# An antibody Fv against an AraC/XylS-type domain

This site asks a binder to handle two kinds of chemistry at once: a helix bearing long, positively charged side chains, and a nearby chain end whose small residues offer mostly backbone. The target is an HTH araC/xylS-type domain-containing protein from Pseudomonas putida. All structures and outcomes here are model predictions, not experimental results.

Target sequence: MSLSLQGRLSRSRERLVKRLILDRLASGIEVQALADACYLSRSHFSRAFKRSTGVAPQLWIQQQRIVRARKLLRGSDLSLSQIALECGFCDQAHFCRSFARAVGDTPLGWRAGS

Starting Fv: VH: QVQLKQSDAELVKPGASVKISCKASGYNITKHKMHWVKQKPEQGLDWIGYIFPADGKIKYNEKFKDKVTLTADKSSSTASMHLNSLTSEDSAVYFCKRQKKNLYYWGQGTTLTVSS VL: DILMTQSHKFMSTSVGDRVSITCKASQDLADDVAWYQQKPGRSPKVLIYSASNRYTGVPDRFTGSGSGTDFTLTISNVQSEDLTDYFCQQYFSVLHTFGVGTKLELK

A model of the two together, with the target as the first chain:
Amino acid sequence: MSLSLQGRLSRSRERLVKRLILDRLASGIEVQALADACYLSRSHFSRAFKRSTGVAPQLWIQQQRIVRARKLLRGSDLSLSQIALECGFCDQAHFCRSFARAVGDTPLGWRAGS
Amino acid sequence: QVQLKQSDAELVKPGASVKISCKASGYNITKHKMHWVKQKPEQGLDWIGYIFPADGKIKYNEKFKDKVTLTADKSSSTASMHLNSLTSEDSAVYFCKRQKKNLYYWGQGTTLTVSS
Amino acid sequence: DILMTQSHKFMSTSVGDRVSITCKASQDLADDVAWYQQKPGRSPKVLIYSASNRYTGVPDRFTGSGSGTDFTLTISNVQSEDLTDYFCQQYFSVLHTFGVGTKLELK
Repeated sequence: MSLSLQGRLSRSRERLVKRLILDRLASGIEVQALADACYLSRSHFSRAFKRSTGVAPQLWIQQQRIVRARKLLRGSDLSLSQIALECGFCDQAHFCRSFARAVGDTPLGWRAGS
Repeated sequence: QVQLKQSDAELVKPGASVKISCKASGYNITKHKMHWVKQKPEQGLDWIGYIFPADGKIKYNEKFKDKVTLTADKSSSTASMHLNSLTSEDSAVYFCKRQKKNLYYWGQGTTLTVSS
Repeated sequence: DILMTQSHKFMSTSVGDRVSITCKASQDLADDVAWYQQKPGRSPKVLIYSASNRYTGVPDRFTGSGSGTDFTLTISNVQSEDLTDYFCQQYFSVLHTFGVGTKLELK
């Protein structure tokens, strides 16, 4: 019996909130809305999400934005400003800084290939 | 046809320096990263680093950052790797490679032997 | 650094057999894994890219599968020319890493 299982989101709640985050990355996601979808307080939701995924909801959302950007940079001809919007970054400058910090490469360099 | 042709095998003494070149043909080297890989006999592959000529960015594996310097010359379409302060641990085959999406190209390898 | 672990340095098989070589990553790589074959004295030859896509000209007896952290190269109907070295590579990070390799030998 593992202590890591206590206080987690149920499998169904975890799947639900991950799907909500991914569906709404571009439009924006409020942690309160995710908690409401699980019938949990914000603080309880955040703790349970972190126990289930290993990271707080805000960090997990930012990680998913970077994952989507990595794919769009190599799988499309979208401009950097379009990718910033598609991934939910407030502007291109914020996107470029966040991407470089997370990936260790500029968006231009990443798009050029592996 | 894309090709990566590397310089000939080298036999050098400890303490010397050597430059291994990789001449690219069939594409514009400024638009692609060029990677370098080390392989010692009967051992796996160690990634050394890459150079991206378009923006001049260079990334090194921390293990090699004090041993290796990567350069690229757009006019000759040649990427080069300079190794300094050679020891017997540097004896290996060195490869250049390019990788983008479904297109993978490797040089033929350059054997470096460091012997007293 | 992202570690790529091939659990078997050597594997024995017979011509005509089916063999699977595994590679485990120290973190989720999505599908950013390639598999290579290397014969003695030659450059590595890519067999599989993006975890499951067969490279142009590679026989269909070579199959890649897996995602995330667990990846498999399967060789069906092993041929004598297949008795050589195989390794995985991650390119999820800008800092590439390779598995140590698996030598496929005749039983």

Numbering is sequential along each chain. Binder residues are labelled heavy or light, and all others belong to the target. At the start, heavy K33 forms a salt bridge with D105, light D32 forms one with R70, and both chains surround the terminal S114. Each step modifies the parent, meaning the best design so far.

## 1. Heavy H32F, heavy Q99R, light Y91A

Heavy H32 grazes A112. Heavy Q99 and light Y91 lie against S114, the glutamine also bonding backbone to backbone. When these changes enter the starting design, predicted binding improves.

Heavy F32 rests on A112, heavy R99 lies against R74 despite their like charges, and the light A91 backbone hydrogen-bonds to R74. The smaller alanine may make room for R74, though no change can be credited alone. All three carry forward.

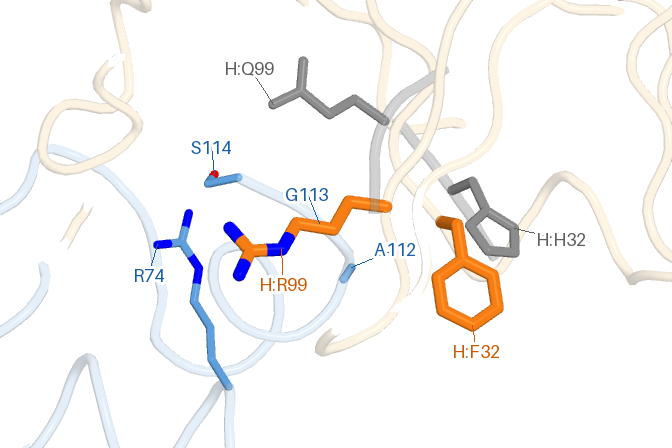
Heavy Q99R and H32F near target R74 and A112–S114, with old side chains gray, new ones orange and target residues blue. Here and below, any dashes link polar atoms that lie close in one sampled model; the description keeps to bonds found in a majority of the models.

## 2. Heavy R99D, light D31S, light A91Y

Heavy R99 and light A91 engage R74, while light D31 pairs with K71. Together, the changes greatly weaken predicted binding.

Heavy D99 and light Y91 contact S114 instead of R74, and light S31 has no steady partner. Lost contact with the basic helix is a plausible cause, since even the new aspartate forms no bridge to R74. The parent stays.

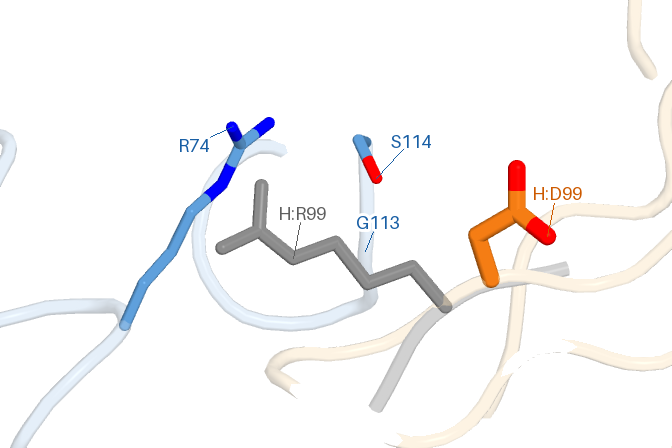
Heavy R99D with target R74, G113 and S114.

## 3. Heavy F32I, heavy K101P

Heavy F32 rests on A112, and heavy K101 lies against R74 while bridging to D77. After these changes, computed affinity is much lower.

Isoleucine only brushes A112, and proline keeps the R74 contact without the salt bridge. Poorer packing or a proline-constrained loop could be responsible. Neither change is kept.

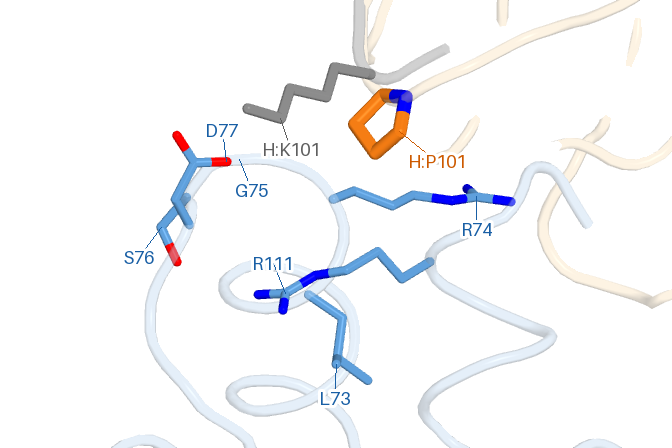
Heavy K101P with target L73–D77 and R111.

## 4. Light F92D, light V94Y

Light F92 leans on R70, and light V94 on D105 and W110. Should these changes be adopted, the target is expected to be held more weakly.

Light D92 forms a salt bridge with R70, and light Y94 contacts G104 instead. The new charge pair apparently cannot repay the lost nonpolar packing, so the parent stands.

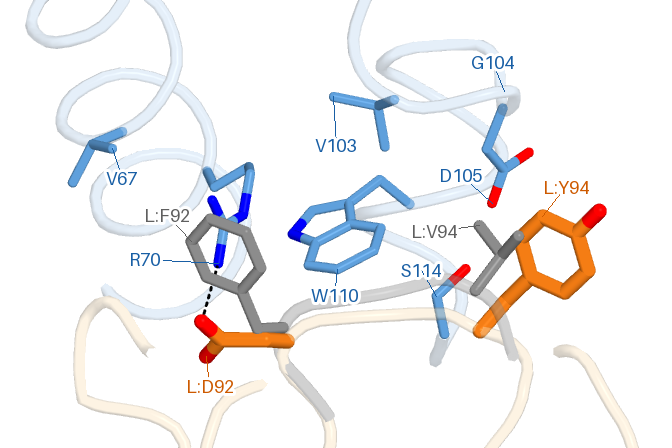
Light V94Y and F92D with target R70, G104, D105 and W110.

## 5. Light F92W

The parent's light F92 contacts R70. When tryptophan replaces it, predicted binding improves.

Light W92 spans V67 and R70, and its backbone hydrogen-bonds to R70. The larger ring probably covers more of the helix's nonpolar surface, including the arginine's hydrocarbon stem. This change carries forward.

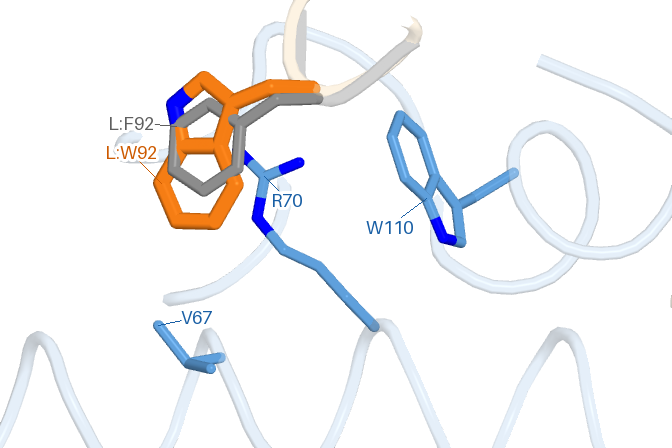
Light F92W with target V67, R70 and W110.

## 6. Heavy Y50D, heavy R99Q, light H96Y

Heavy Y50 grazes D105, heavy R99 lies against R74, and light H96 brushes S114. The combination sharply weakens modelled binding.

The complex cannot be placed reliably, so no new contacts explain the result. Losing the arginine or putting an acid near D105 might contribute. The parent stays.

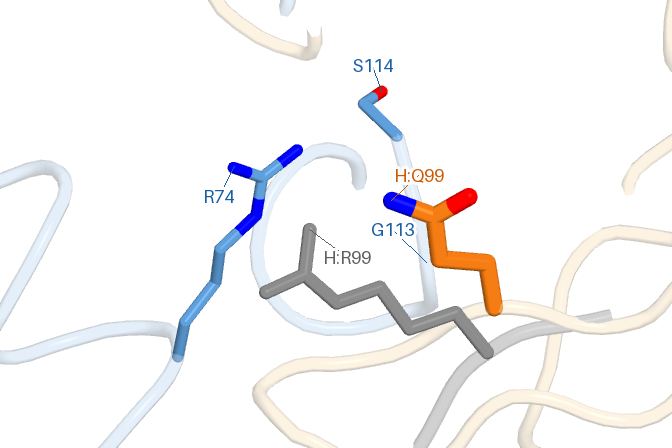
Heavy R99Q, laid onto the parent's pose, with target R74, G113 and S114.

## 7. Heavy R99G

This change removes the heavy-chain arginine lying against R74. Afterward, predicted affinity is far lower.

Again no dependable binding geometry emerges. As the change stands alone, it suggests that the arginine's packing matters, although glycine may also loosen the loop. Heavy R99 is retained.

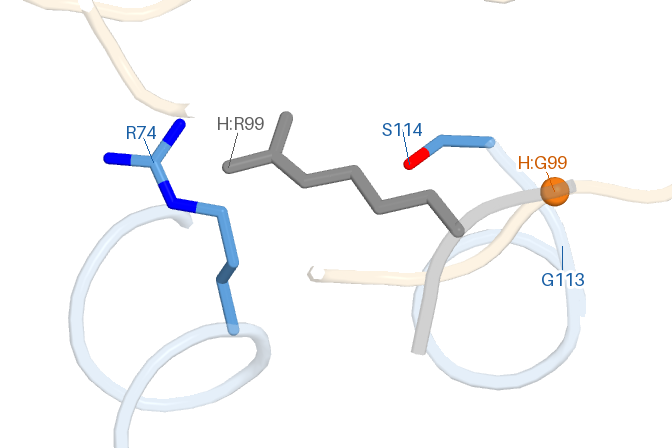
Heavy R99G with target R74, G113 and S114.

## 8. Heavy Y50D, heavy R99F, heavy K101S

Heavy Y50 skims D105, heavy R99 and K101 both contact R74, and the lysine also pairs with D77. Should all three changes be adopted, the modelled hold on the target will be weaker.

Heavy F99 lies against R74 and G113, heavy D50 grazes S114, and heavy S101 has no lasting contact. Light D32 switches from R74 to R70, while heavy K33 and F52 lose contacts with G109. This wider rearrangement may explain the loss. The parent stands.

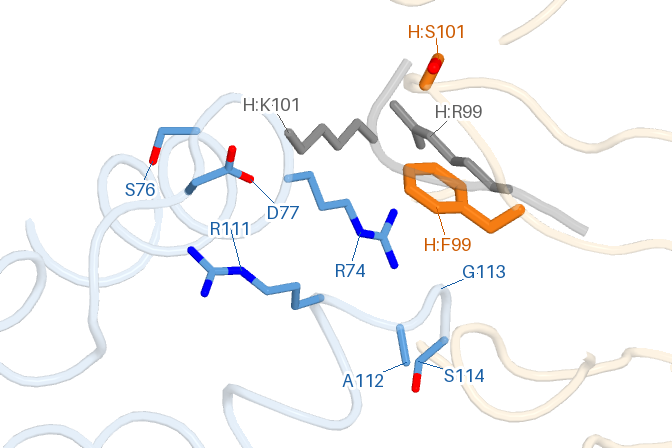
Heavy R99F and K101S with target R74, D77 and G113.

## 9. Heavy Y50R, light D32Y, light S50E

Light D32 bridges to R74, while heavy Y50 and light S50 only brush D105 and K71, respectively. When these changes enter the parent, predicted binding is greatly weakened.

No trustworthy pose results. Removing the acid that partners R74 is a reasonable suspect, but its effect is not isolated. None is kept.

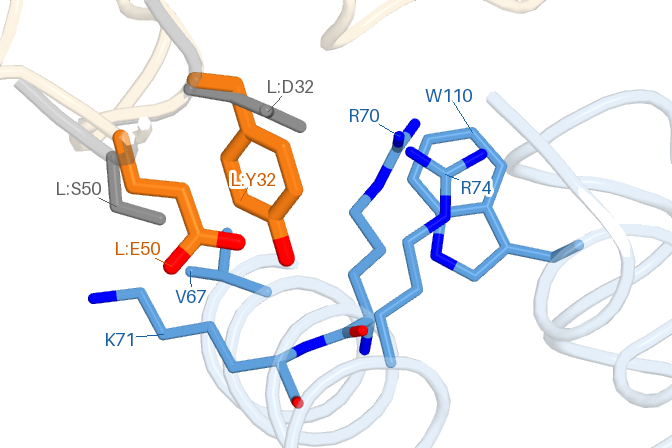
Light D32Y and S50E with target R70, K71 and R74.

## 10. Heavy K101G, light A30N

Heavy K101 contacts R74 and pairs with D77, whereas light A30 hardly reaches V67. The pair of changes improves predicted binding.

Light N30 hydrogen-bonds to K71, and heavy G101 only skims R74. The D77 salt bridge is evidently dispensable here. The gain may come from the new hydrogen bond, from glycine's backbone freedom, or from both. Both changes carry forward.

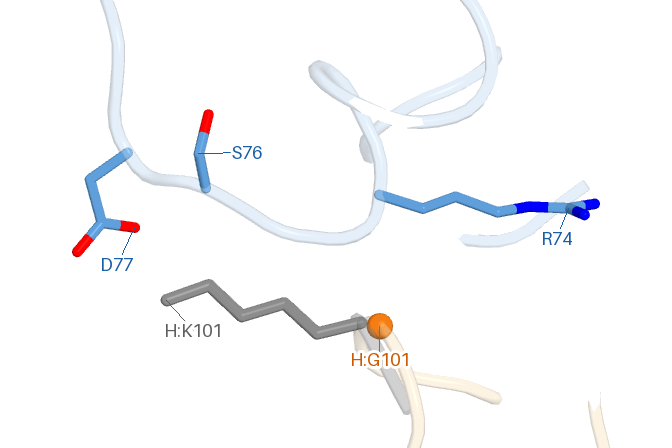
Heavy K101G with target R74, S76 and D77.

## 11. Light A91I

Light A91 hydrogen-bonds to R74 through its backbone. After the change to isoleucine, computed affinity is much lower.

That bond disappears, leaving glancing contacts with R70, R74 and W110. A branched side chain probably crowds R74 away from the backbone. Alanine stays.

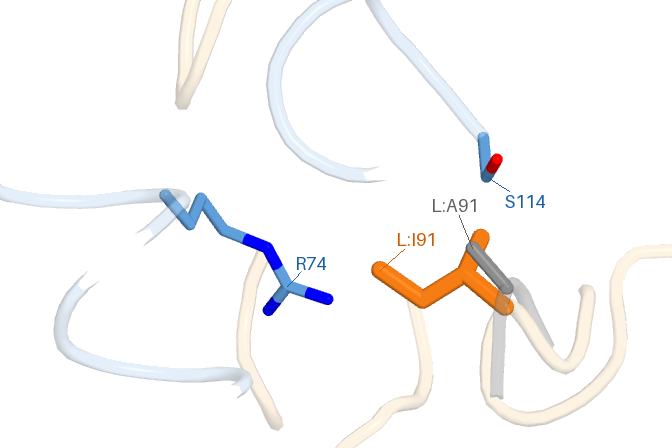
Light A91I with target R74 and S114.

## 12. Heavy R99K, light A91Y

Both parent residues engage R74, by packing and by a backbone hydrogen bond, respectively. Should these changes be adopted, the target is expected to be held far more weakly.

Heavy K99 merely brushes R74 and the chain end, while light Y91 rests on R74 without the bond. Keeping the positive charge does not rescue this pair, though tyrosine's bulk could account for much of the loss. The parent stays.

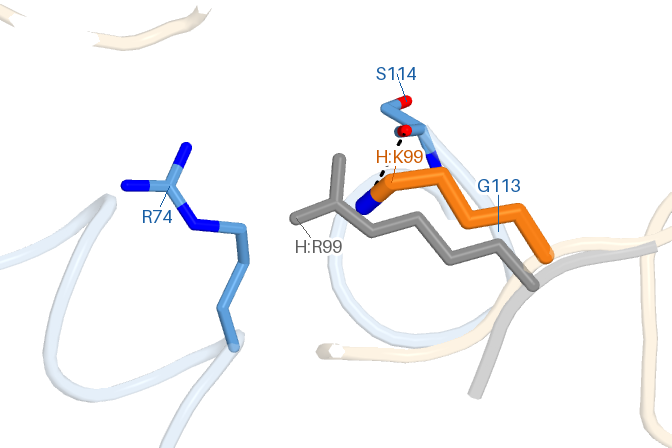
Heavy R99K with target R74, G113 and S114.

## 13. Heavy K33I, light V94G

Heavy K33 bridges to D105 and hydrogen-bonds with G109, A112 and S114, while light V94 rests on D105. When both are changed, predicted binding falls steeply.

Heavy I33 lies along the chain end and keeps the backbone bond with A112, but loses the lysine's other polar contacts. Light G94 makes only faint contact, and light N30, D32 and A91 lose their bonds to the helix. The original pair may therefore help position the whole Fv, and it is retained.

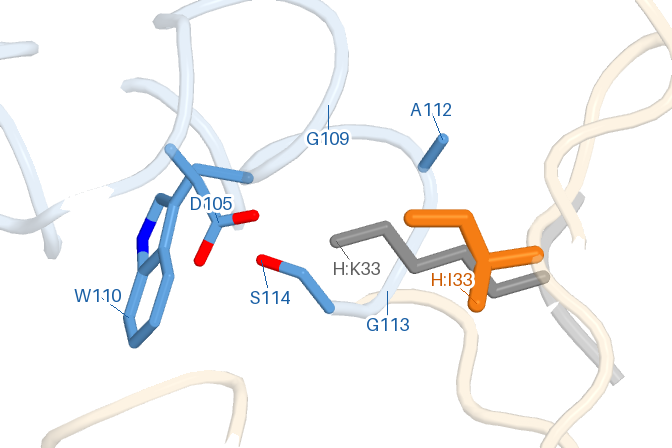
Heavy K33I with target D105, G109, W110 and A112–S114.

## 14. Light N30D, light D31W

Light N30 hydrogen-bonds to K71, and light D31 forms a salt bridge with it. These changes greatly weaken modelled binding.

Light W31 lies against V67 and K71, while light D30 only grazes V67. K71 seems to need well-placed polar partners, and moving the acid one position does not preserve the bridge. The parent stands.

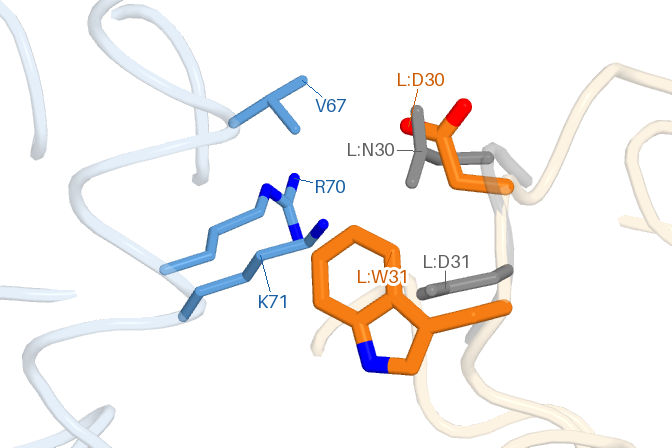
Light D31W and N30D with target V67, R70 and K71.

## 15. Heavy R99Q

This change restores the starting glutamine where arginine lies against R74. Afterward, predicted affinity is far lower.

Heavy Q99 hydrogen-bonds to S114 instead of contacting R74, while heavy K33 loses its bond to S114 and heavy H35 its bond to G113. Arginine appears to support the surrounding network, although the contacts do not fully explain why like charges are tolerated. The parent stays.

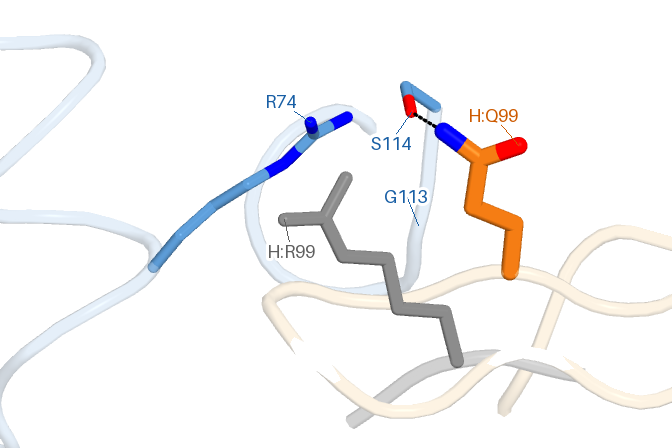
Heavy R99Q with target R74, G113 and S114.

## What this target wants

The best design comes from step 10, carrying heavy H32F, Q99R and K101G with light A30N, Y91A and F92W. Its predicted binding is far better than the starting design's, and its interface is confidently modelled.

Final Fv: VH: QVQLKQSDAELVKPGASVKISCKASGYNITKFKMHWVKQKPEQGLDWIGYIFPADGKIKYNEKFKDKVTLTADKSSSTASMHLNSLTSEDSAVYFCKRRKGNLYYWGQGTTLTVSS VL: DILMTQSHKFMSTSVGDRVSITCKASQDLNDDVAWYQQKPGRSPKVLIYSASNRYTGVPDRFTGSGSGTDFTLTISNVQSEDLTDYFCQQAWSVLHTFGVGTKLELK

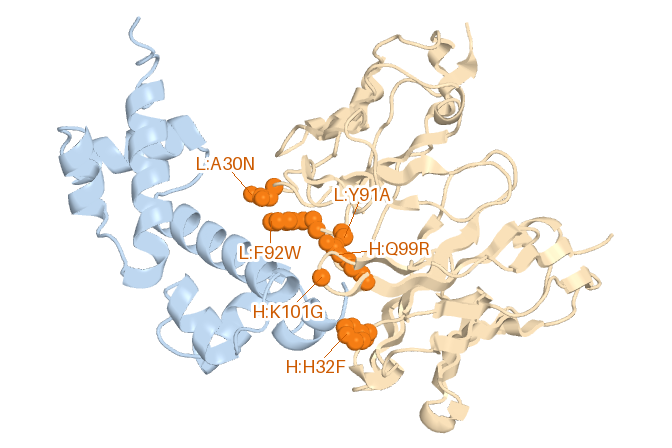
The final complex, with the target pale blue, the binder pale orange and side chains that differ from the start as orange spheres.

Around target R74, the predictions favor arginine at heavy 99, a small residue at light 91 and an acid at light 32. Along the same helix, they favor tryptophan at light 92 over V67 and R70, with asparagine at light 30 and aspartate at light 31 meeting K71. Single changes support the choices at heavy 99, light 91 and light 92, while the rest depend on grouped changes and contacts.

Toward the chain end, they favor lysine at heavy 33 for D105 and exposed backbone, an aromatic ring at heavy 32 for A112, and compact valine at light 94 against D105. Heavy H35 and F52 also contact this region but are never varied. Glycine suits heavy 101, at least alongside light N30.

The predictions argue against bulk at light 91, replacing heavy R99, and removing the polar partners of K71, R74 or D105. They also discourage adding acids merely because the helix is basic: its arginines offer packing surface as well as charge.